# Shaping a nanobody against a thioredoxin-like protein

A tryptophan sits in a loop of the thioredoxin-like protein that serves as our target. The site around it mixes hydrophobic side chains from helices with charged arginines and aspartates. The binder is a 126-residue nanobody, whose recognition loops are called CDR1, CDR2 and CDR3.

Target sequence: MSSEKIVFFDLPSKEPCVAWSLNPWKTRLLLNYKGLDYETKWIEYPDIKPTLQPHIEPNDTRWPYTIPAIKFPDGTWSQESRRIADLIEKRYPEPSAHLDSPYQSRIEEVVPRAFRPLMAIGLNQIPKRLLNPASVEYWMKDRTDIVGCDLAEHEAKNGGEAAFAAAAPALQEVTAMLKENPDGPFFSGKEVSYADFVWISTLYFFKRIGDDMYEGALNASGDRTVHEIILKAAEPWLKRGDR

Starting nanobody: EVQLVESGGGVVQPGGSLRLSCAASGFTLSDYIMYWYRQAAGIERELIASIYKTGSTDYVDSVKGRFTISRDNSENTMYLQMNSLRAEDTGLYYCAKDEDSLVLLFAPRLRDYLVWGQGTLVTVSS

A model of the two together, with the target as the first chain:
């Protein structure tokens, strides 16, 4: 076939394999929102570099080769979720993902402040709950190097209720953002944008880690209902996480 | 109060060696991930080497086997040993301090979250 599907490279979970990771979900939601015809190629962590390096220039970052990555039908490869979003919007402009939403910069600033404290739990629990053995070894080494100590020790010290308390101000800020336009479930009200996909991806990521993470985050948010509403509104685009 | 001061740059012939130093003050160097970047004329800074809190190291392919990042925690100083230097290694070399490594798991632009030194110039020419 001379015209091929979009190939979307994503991180697998244990069986049953369903997309779980925050940054790839931003791209997956965008692909699903636009109704694009794509196939998923699941890549375990140790295979990311050998898969991407022959085809993609490295990121100017700590991780030169990352997921999400995408191959367009014309043979063009790209990585990094925002760059991918820009390319998808340019190539497939309808329906628009409104990458210029005033909420975009706001949510991108807030999410790391919520994400960071909760990764005291997530860094230790993700390999146990979600990763296949090949990726567990990679994850444990890489993330131990980042935090500087054993991941279980890091969770014991910084996890639990303290983690949710530390995340609460940022979670409550997103609650307030979702209440600014109450005529619909999204930041701008009825009209969804890529900024909403950033938050939906974050919520779904917490949910995939486990009920303890998801319920803890919602309990700390000040008003769980606005988060439940946006996640419910995203169900059509969240349904395809396994192929 | 946080300061990073690079030194050891200079002019060297191809095949030669240099050792760069990054003296840190205002923080304990081993509590953070530390980096070396380089910048050739007309392009953005490029990450070339990392040393993690654990002491583990990582390198981009173009310098692997030729450059060695290390630190001396008693002197609060990081080093870059550069061997078998090539003309394409010419540039301004920066040390950088990681501000919050967990934020970087979300954000793709590492360079936006670093504290930088002033840089030291390395010129590889005959």

None of these nanobodies has been made or assayed, so every structure and outcome is a computed prediction. Numbering runs sequentially along each chain and follows no antibody scheme. Each mutant carries one or more swaps in the binder and is compared with the template, the best design up to that point.

## Lys53Tyr/Ser101Leu/Leu110Ile

Problem: In CDR2, Lys53 hydrogen-bonds to the backbone of target Ile146 and rests against Val147 and Gly148. In CDR3, Ser101 grazes target Arg62 and Ile146, while Leu110 meets target Thr61. What happens with tyrosine, leucine and isoleucine in their places?

Solution: The mutant is predicted to bind far worse and is dropped. It has no reliable placement on the target, so contacts cannot tell us which swap is responsible.

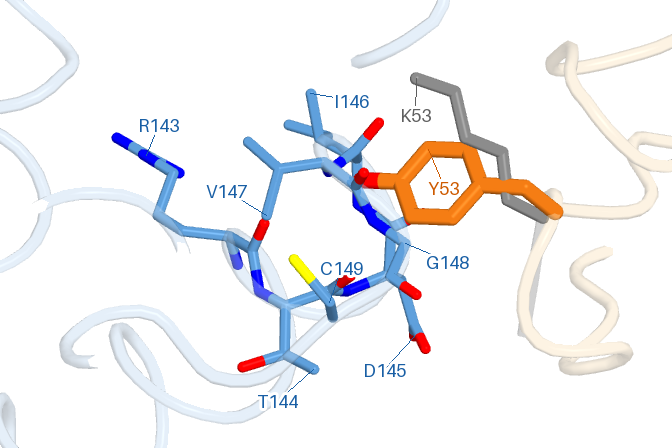
Lys53Tyr overlaid on the template's pose near target Ile146, Val147 and Gly148, with the old side chain gray, the new one orange and target residues blue. Each close-up shows one of several predicted models, with close polar atoms joined by dashes; the text goes by what most predictions agree on, which may be fewer bonds.

## Tyr52Arg/Asp100Trp

Problem: Binder Tyr52 lies against target Arg62 and Asp145, and binder Asp100 forms a salt bridge with target Arg116. How do arginine at 52 and tryptophan at 100 fare?

Solution: The pair is expected to hurt badly, and the template stays. No dependable pose emerges. Losing the salt bridge and placing a positive charge near target Arg62 are both plausible causes.

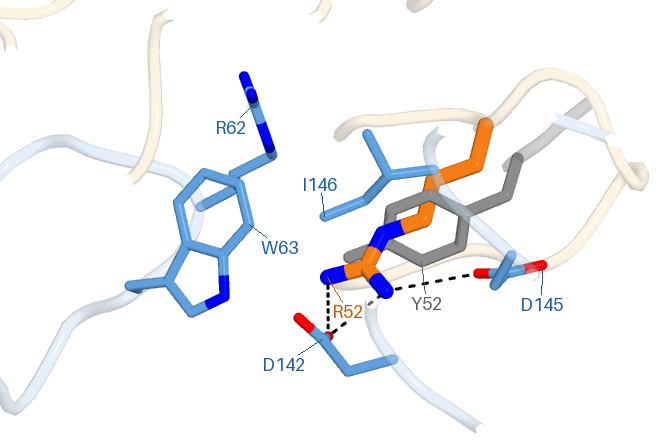
Tyr52Arg beside target Arg62, Trp63 and Asp145.

## Lys53Met/Pro108Arg

Problem: Binder Lys53 bonds to the backbone of target Ile146, and Pro108 in CDR3 leans on target Glu80. What do methionine and arginine do here?

Solution: The mutant is about level by the score and is not kept. Met53 still lies on target Val147 and Gly148, without the hydrogen bond, while Arg108 only skims target Asp60, Thr61 and Glu108. Binder Ser101 gains contact with target Ile146 as binder Val103 loses target Pro112, so gains and losses may cancel.

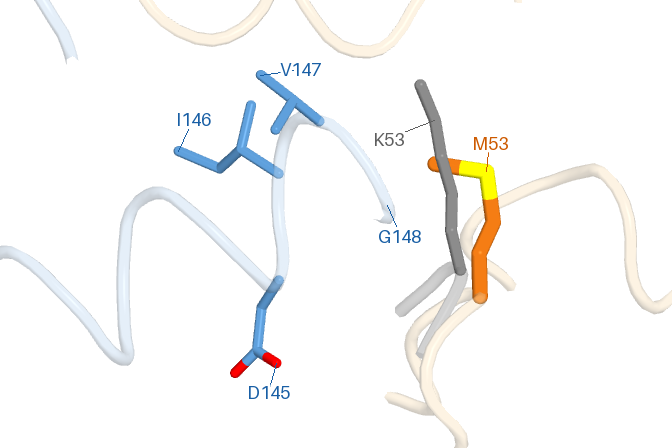
Lys53Met beside target Ile146, Val147 and Gly148.

## Leu105Phe/Pro108Arg

Problem: Leu105 in CDR3 sits among target Trp63, Phe115 and Arg143, and binder Pro108 touches target Glu80. What follows when they become phenylalanine and arginine?

Solution: This mutant is predicted to bind better and becomes the template. Phe105 keeps those neighbours and adds a backbone hydrogen bond to target Asn23. Arg108 lies along target Glu80 and Arg82, despite sharing the latter's charge. A ring probably suits the aromatic surroundings of position 105, though neither swap is tested alone.

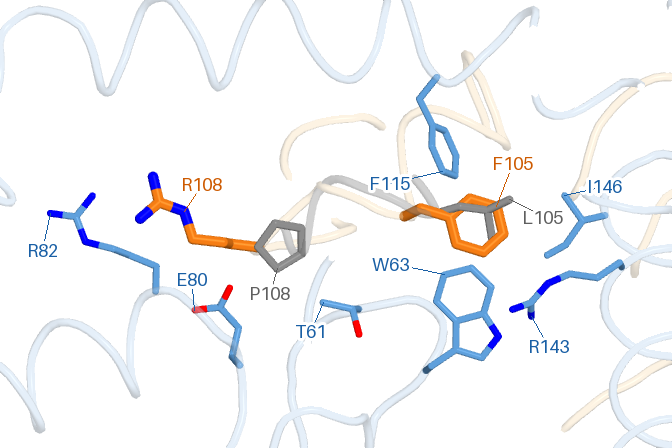
Leu105Phe/Pro108Arg with target Trp63, Glu80, Arg82, Phe115 and Arg143.

## Tyr52Thr/Lys53Met/Val103Leu

Problem: Binder Tyr52 now rests on target Asp145, and Lys53 beside it bonds to the backbone of target Ile146 and touches Gly148. Binder Val103 only brushes target Pro112 and Arg116. What comes of threonine, methionine and leucine, respectively?

Solution: The mutant is superior by the score, and all three swaps carry forward. Thr52 stays on target Asp145, Met53 spreads over target Ile146, Val147 and Gly148, and Leu103 settles against target Pro112 and Arg116. Binder Ile33 and Ser101 also close on target Ile146, the serine bonding to its backbone. Fuller hydrophobic contact is a likely reason, but the credit belongs to the group.

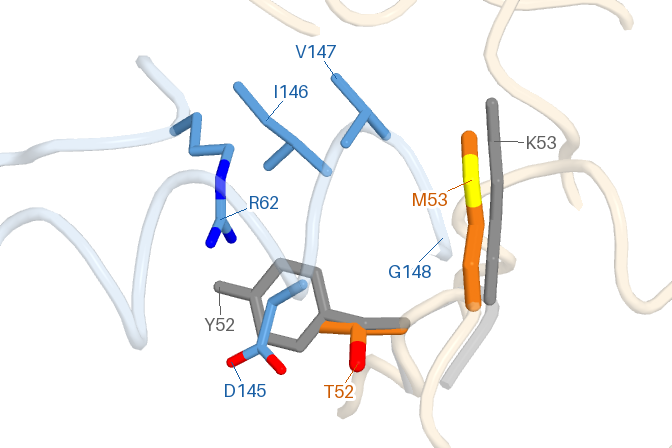
Tyr52Thr/Lys53Met near target Arg62 and the stretch from Asp145 to Gly148.

## Ala107Val

Problem: Ala107 in CDR3 makes only glancing contact with target Thr61. Does a larger, branched valine matter here?

Solution: The swap is predicted to be helpful and joins the template. Val107 also hardly reaches Thr61, so its own contacts do not explain the gain. Elsewhere, binder Tyr37 and Arg111 gain contacts with target Asp60, while binder Ile33 and Phe105 draw away from target Ile146. Valine may act indirectly by restricting the shape of the loop.

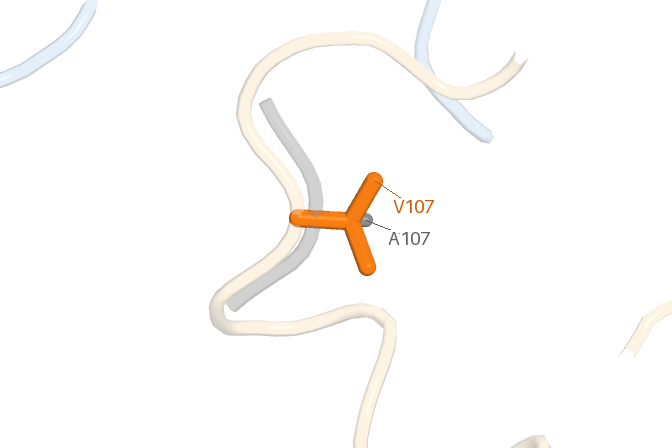
Ala107Val, with no target residue near enough to be drawn.

## Thr52Tyr/Met53Lys/Phe105Leu

Problem: Binder Thr52 touches target Asp145, Met53 covers target Ile146 to Gly148, and Phe105 meets target Asn23, Trp63, Phe115 and Arg143. What if all three return to their starting identities?

Solution: The mutant is far inferior by the score and is set aside. Tyr52 gains a hydrogen bond to target Arg62, but Lys53 retains only target Gly148, and Leu105 loses target Asn23 and Arg143. Binder Ser101 also gives up its hydrogen bond. These losses apparently outweigh the new bond.

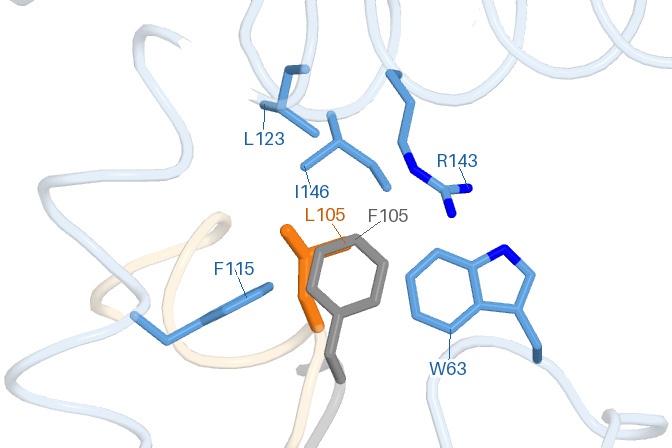
Phe105Leu among target Trp63, Phe115 and Arg143.

## Thr52Asn/Phe106Val

Problem: Binder Thr52 sits by target Asp145, while Phe106 in CDR3 nestles among target Leu22, Val111, Pro112 and Phe115. How does the site respond to asparagine at 52 and valine at 106?

Solution: Predicted binding is much worse, so the template stands. The mutant finds no convincing pose. Valine is probably too short for that hydrophobic patch, although the asparagine may contribute.

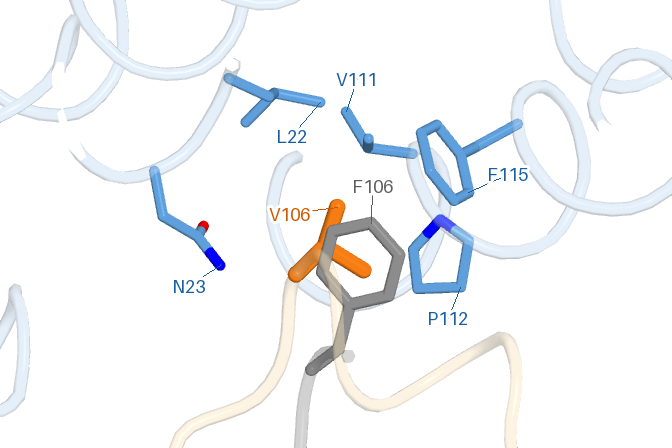
Phe106Val with target Leu22, Val111, Pro112 and Phe115.

## Tyr35Gln/Arg109Leu

Problem: Tyr35 in CDR1 lightly touches target Arg62, and Arg109 in CDR3 just reaches target Asp60. What is the effect of glutamine and leucine in their places?

Solution: Together they are predicted to be very harmful and are discarded. The binder's placement becomes uncertain, which such faint contacts do not explain. Tyr35 might support the binder's own loops, or Arg109 might complement the acidic surface nearby.

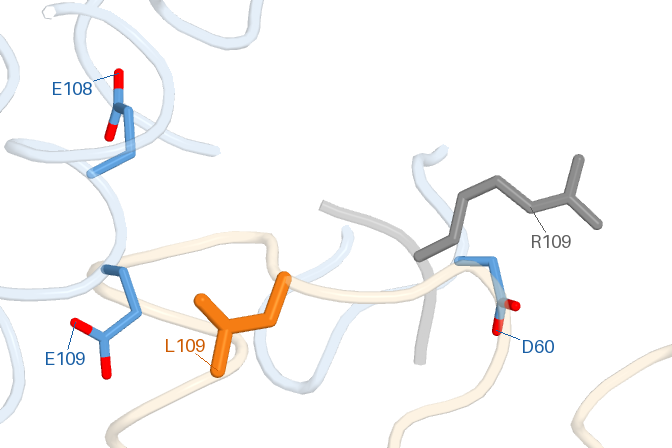
Arg109Leu overlaid on the template's pose near target Asp60, Glu108 and Glu109.

## Tyr35Glu/Met53Phe/Leu102Asp

Problem: Binder Tyr35 grazes target Arg62, and binder Leu102 lies along target Arg116. What happens if they become glutamate and aspartate while Met53, over target Ile146 to Gly148, becomes phenylalanine?

Solution: The combination is expected to hurt greatly and is not adopted. Without a trustworthy pose, the cause stays open. An acid near an arginine looks attractive, but shedding the water around a charge can cost more than the pairing returns. The rigid ring at 53 may also fit poorly.

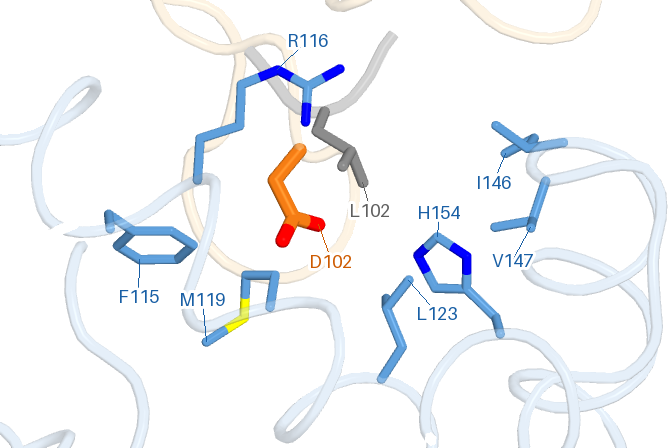
Leu102Asp near target Arg116, Met119, Val147 and His154.

## Leu102Glu/Phe105Leu

Problem: Binder Leu102 flanks target Arg116, and binder Phe105 contacts target Asn23, Trp63, Phe115 and Arg143. How does glutamate at 102 fare alongside leucine at 105?

Solution: The mutant is predicted to bind far worse, leaving the template unchanged. Glu102 does form a salt bridge with target Arg116, hydrogen-bonds to His154 and touches Val147. However, Leu105 loses target Asn23 and Arg143, and binder Tyr37 leaves target Asp60. The new polar contacts seem unable to pay for the lost packing.

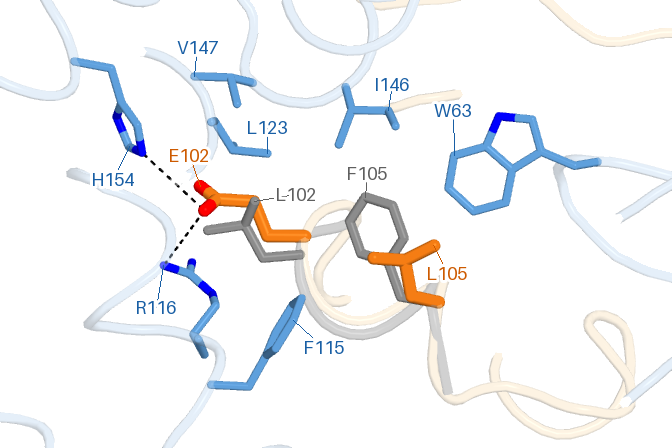
Leu102Glu/Phe105Leu with target Trp63, Phe115, Arg116 and His154.

## Phe106Tyr

Problem: Binder Phe106 is surrounded by target Leu22, Val111, Pro112 and Phe115. Tyrosine adds just a hydroxyl group. What difference does that make?

Solution: By the score the mutant is far inferior, and phenylalanine stays. Tyr106 loses target Leu22, binder Leu103 slips off target Pro112, and binder Phe105 no longer bonds to target Asn23. The nonpolar patch probably accommodates the hydroxyl poorly, disturbing the rest of the loop.

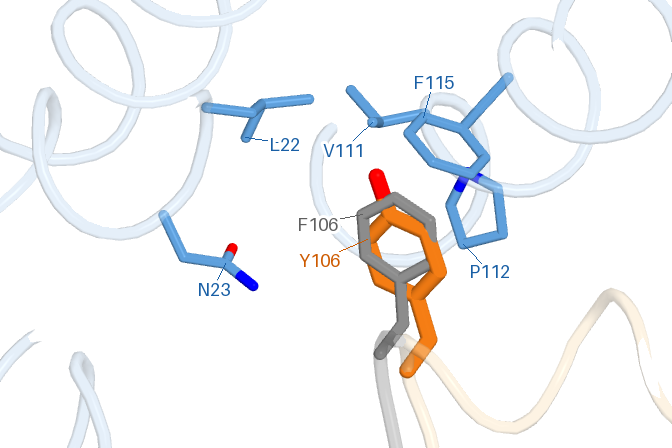
Phe106Tyr with target Leu22, Asn23, Val111, Pro112 and Phe115.

## Met53Lys/Phe105Leu

Problem: Binder Met53 covers target Ile146 to Gly148, and binder Phe105 sits by target Trp63, Phe115 and Arg143. What if both revert while Thr52 remains?

Solution: This mutant is predicted to bind worse and is passed over. Lys53 regains its bond to the backbone of target Ile146 but misses Val147, and Leu105 again lacks target Asn23 and Arg143. The drop is smaller than when Thr52Tyr accompanies the same swaps, which suggests that threonine suits position 52 better than tyrosine in this setting.

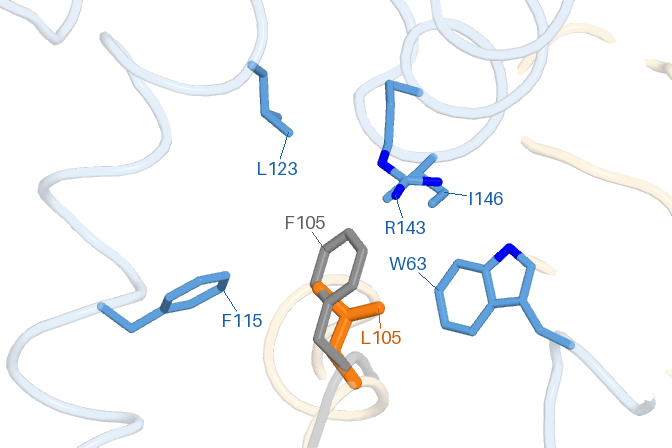
Phe105Leu near target Trp63, Phe115, Leu123 and Arg143.

## Thr54Leu

Problem: Thr54 in CDR2 touches target Thr144 and Gly148 and hydrogen-bonds to Asp145. What does a leucine change?

Solution: The swap is predicted to be harmless, but it offers no clear gain and is not kept. Leu54 preserves the packing without the hydrogen bond. That bond may be dispensable because it can be traded for one to water.

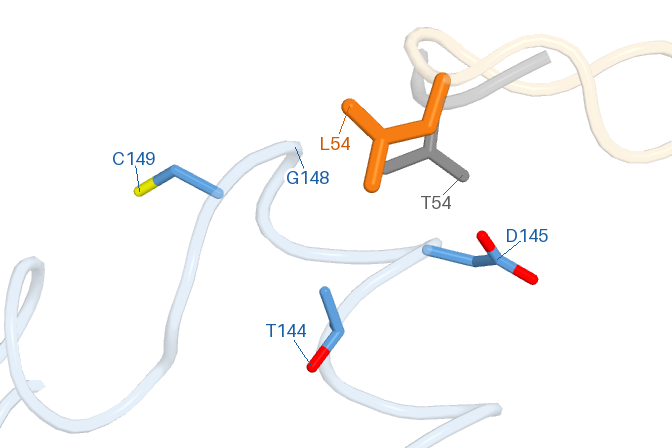
Thr54Leu beside target Thr144, Asp145 and Gly148.

## Leu103Gly

Problem: Binder Leu103 presses on target Pro112 and Arg116. What is the result of putting glycine there?

Solution: The swap is expected to hurt severely, so leucine remains. The binder shifts, Gly103 scarcely touches target Trp63, and hydrogen bonds from binder Ser56 to target Lys141 and from binder Ser101 to target Ile146 disappear. Leucine likely anchors a loop that glycine leaves too flexible.

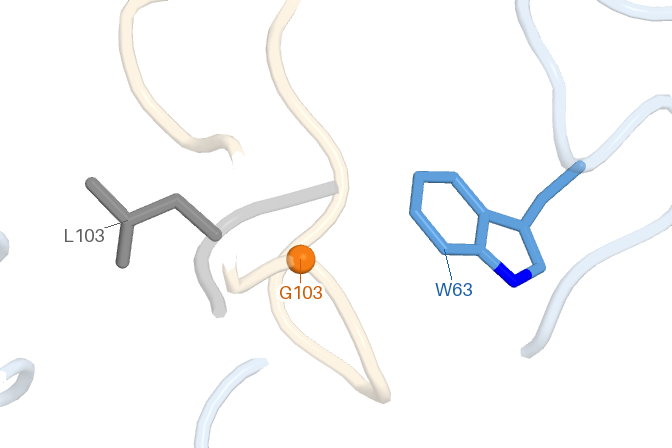
Leu103Gly near target Trp63, with the template overlaid on the mutant's pose.

## Asp100Gly

Problem: Binder Asp100 lies against target Arg116 and pairs with its charge. How does glycine do at this position?

Solution: Glycine is predicted to be very harmful, and aspartate is retained. Gly100 makes no lasting target contact, and binder Tyr37 and Arg111 lose their packing against target Asp60. The salt bridge probably matters, though added loop flexibility could also contribute.

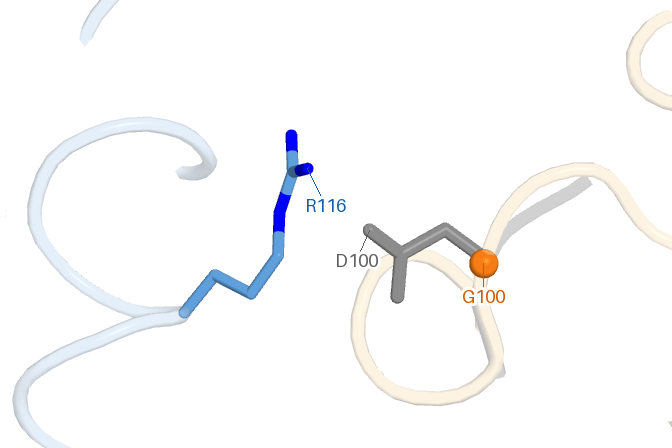
Asp100Gly beside target Arg116.

## The resulting design and what the target wants

The best design overall is Tyr52Thr/Lys53Met/Val103Leu/Leu105Phe/Ala107Val/Pro108Arg, which is predicted to bind far better than the starting nanobody and has a confidently modelled interface.

Final sequence: EVQLVESGGGVVQPGGSLRLSCAASGFTLSDYIMYWYRQAAGIERELIASITMTGSTDYVDSVKGRFTISRDNSENTMYLQMNSLRAEDTGLYYCAKDEDSLLLFFVRRLRDYLVWGQGTLVTVSS

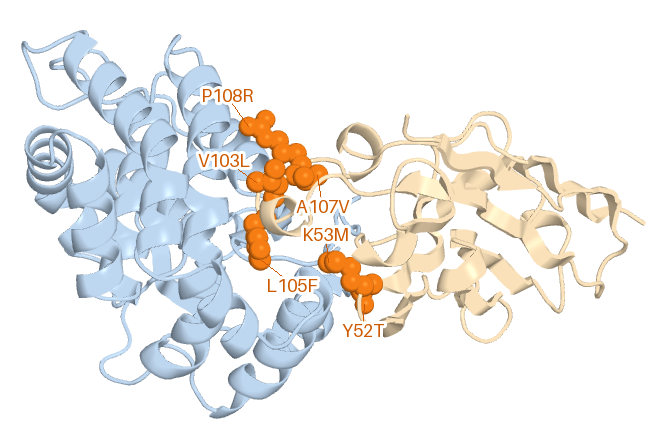
The whole final complex, with the target pale blue, the binder pale orange and side chains that differ from the start as orange spheres.

The predictions favor a hydrophobic CDR3 at the heart of the interface. Single swaps support phenylalanine at 106, against target Leu22, Val111, Pro112 and Phe115, and leucine at 103, against target Pro112 and Arg116. They also support valine at 107, although it hardly meets the target. Phenylalanine at 105, beside target Trp63, appears preferable to leucine, but that evidence comes only from combined swaps.

Around this core, the predictions favor aspartate at binder position 100, facing target Arg116, and the best model holds target Asp60 with binder Tyr37, Leu110 and Arg111. In CDR2 they favor a small threonine at 52 together with a flexible, nonpolar methionine at 53, lying along target Asp145 to Gly148. Position 54 accepts threonine or leucine.

The clearest things to avoid are glycine at 100 or 103 and a hydroxyl on the ring at 106. Acids at 102, aromatic rings at 53 and replacements for binder Tyr35 also deserve caution, since each appears only in combined mutants that are predicted to bind far worse.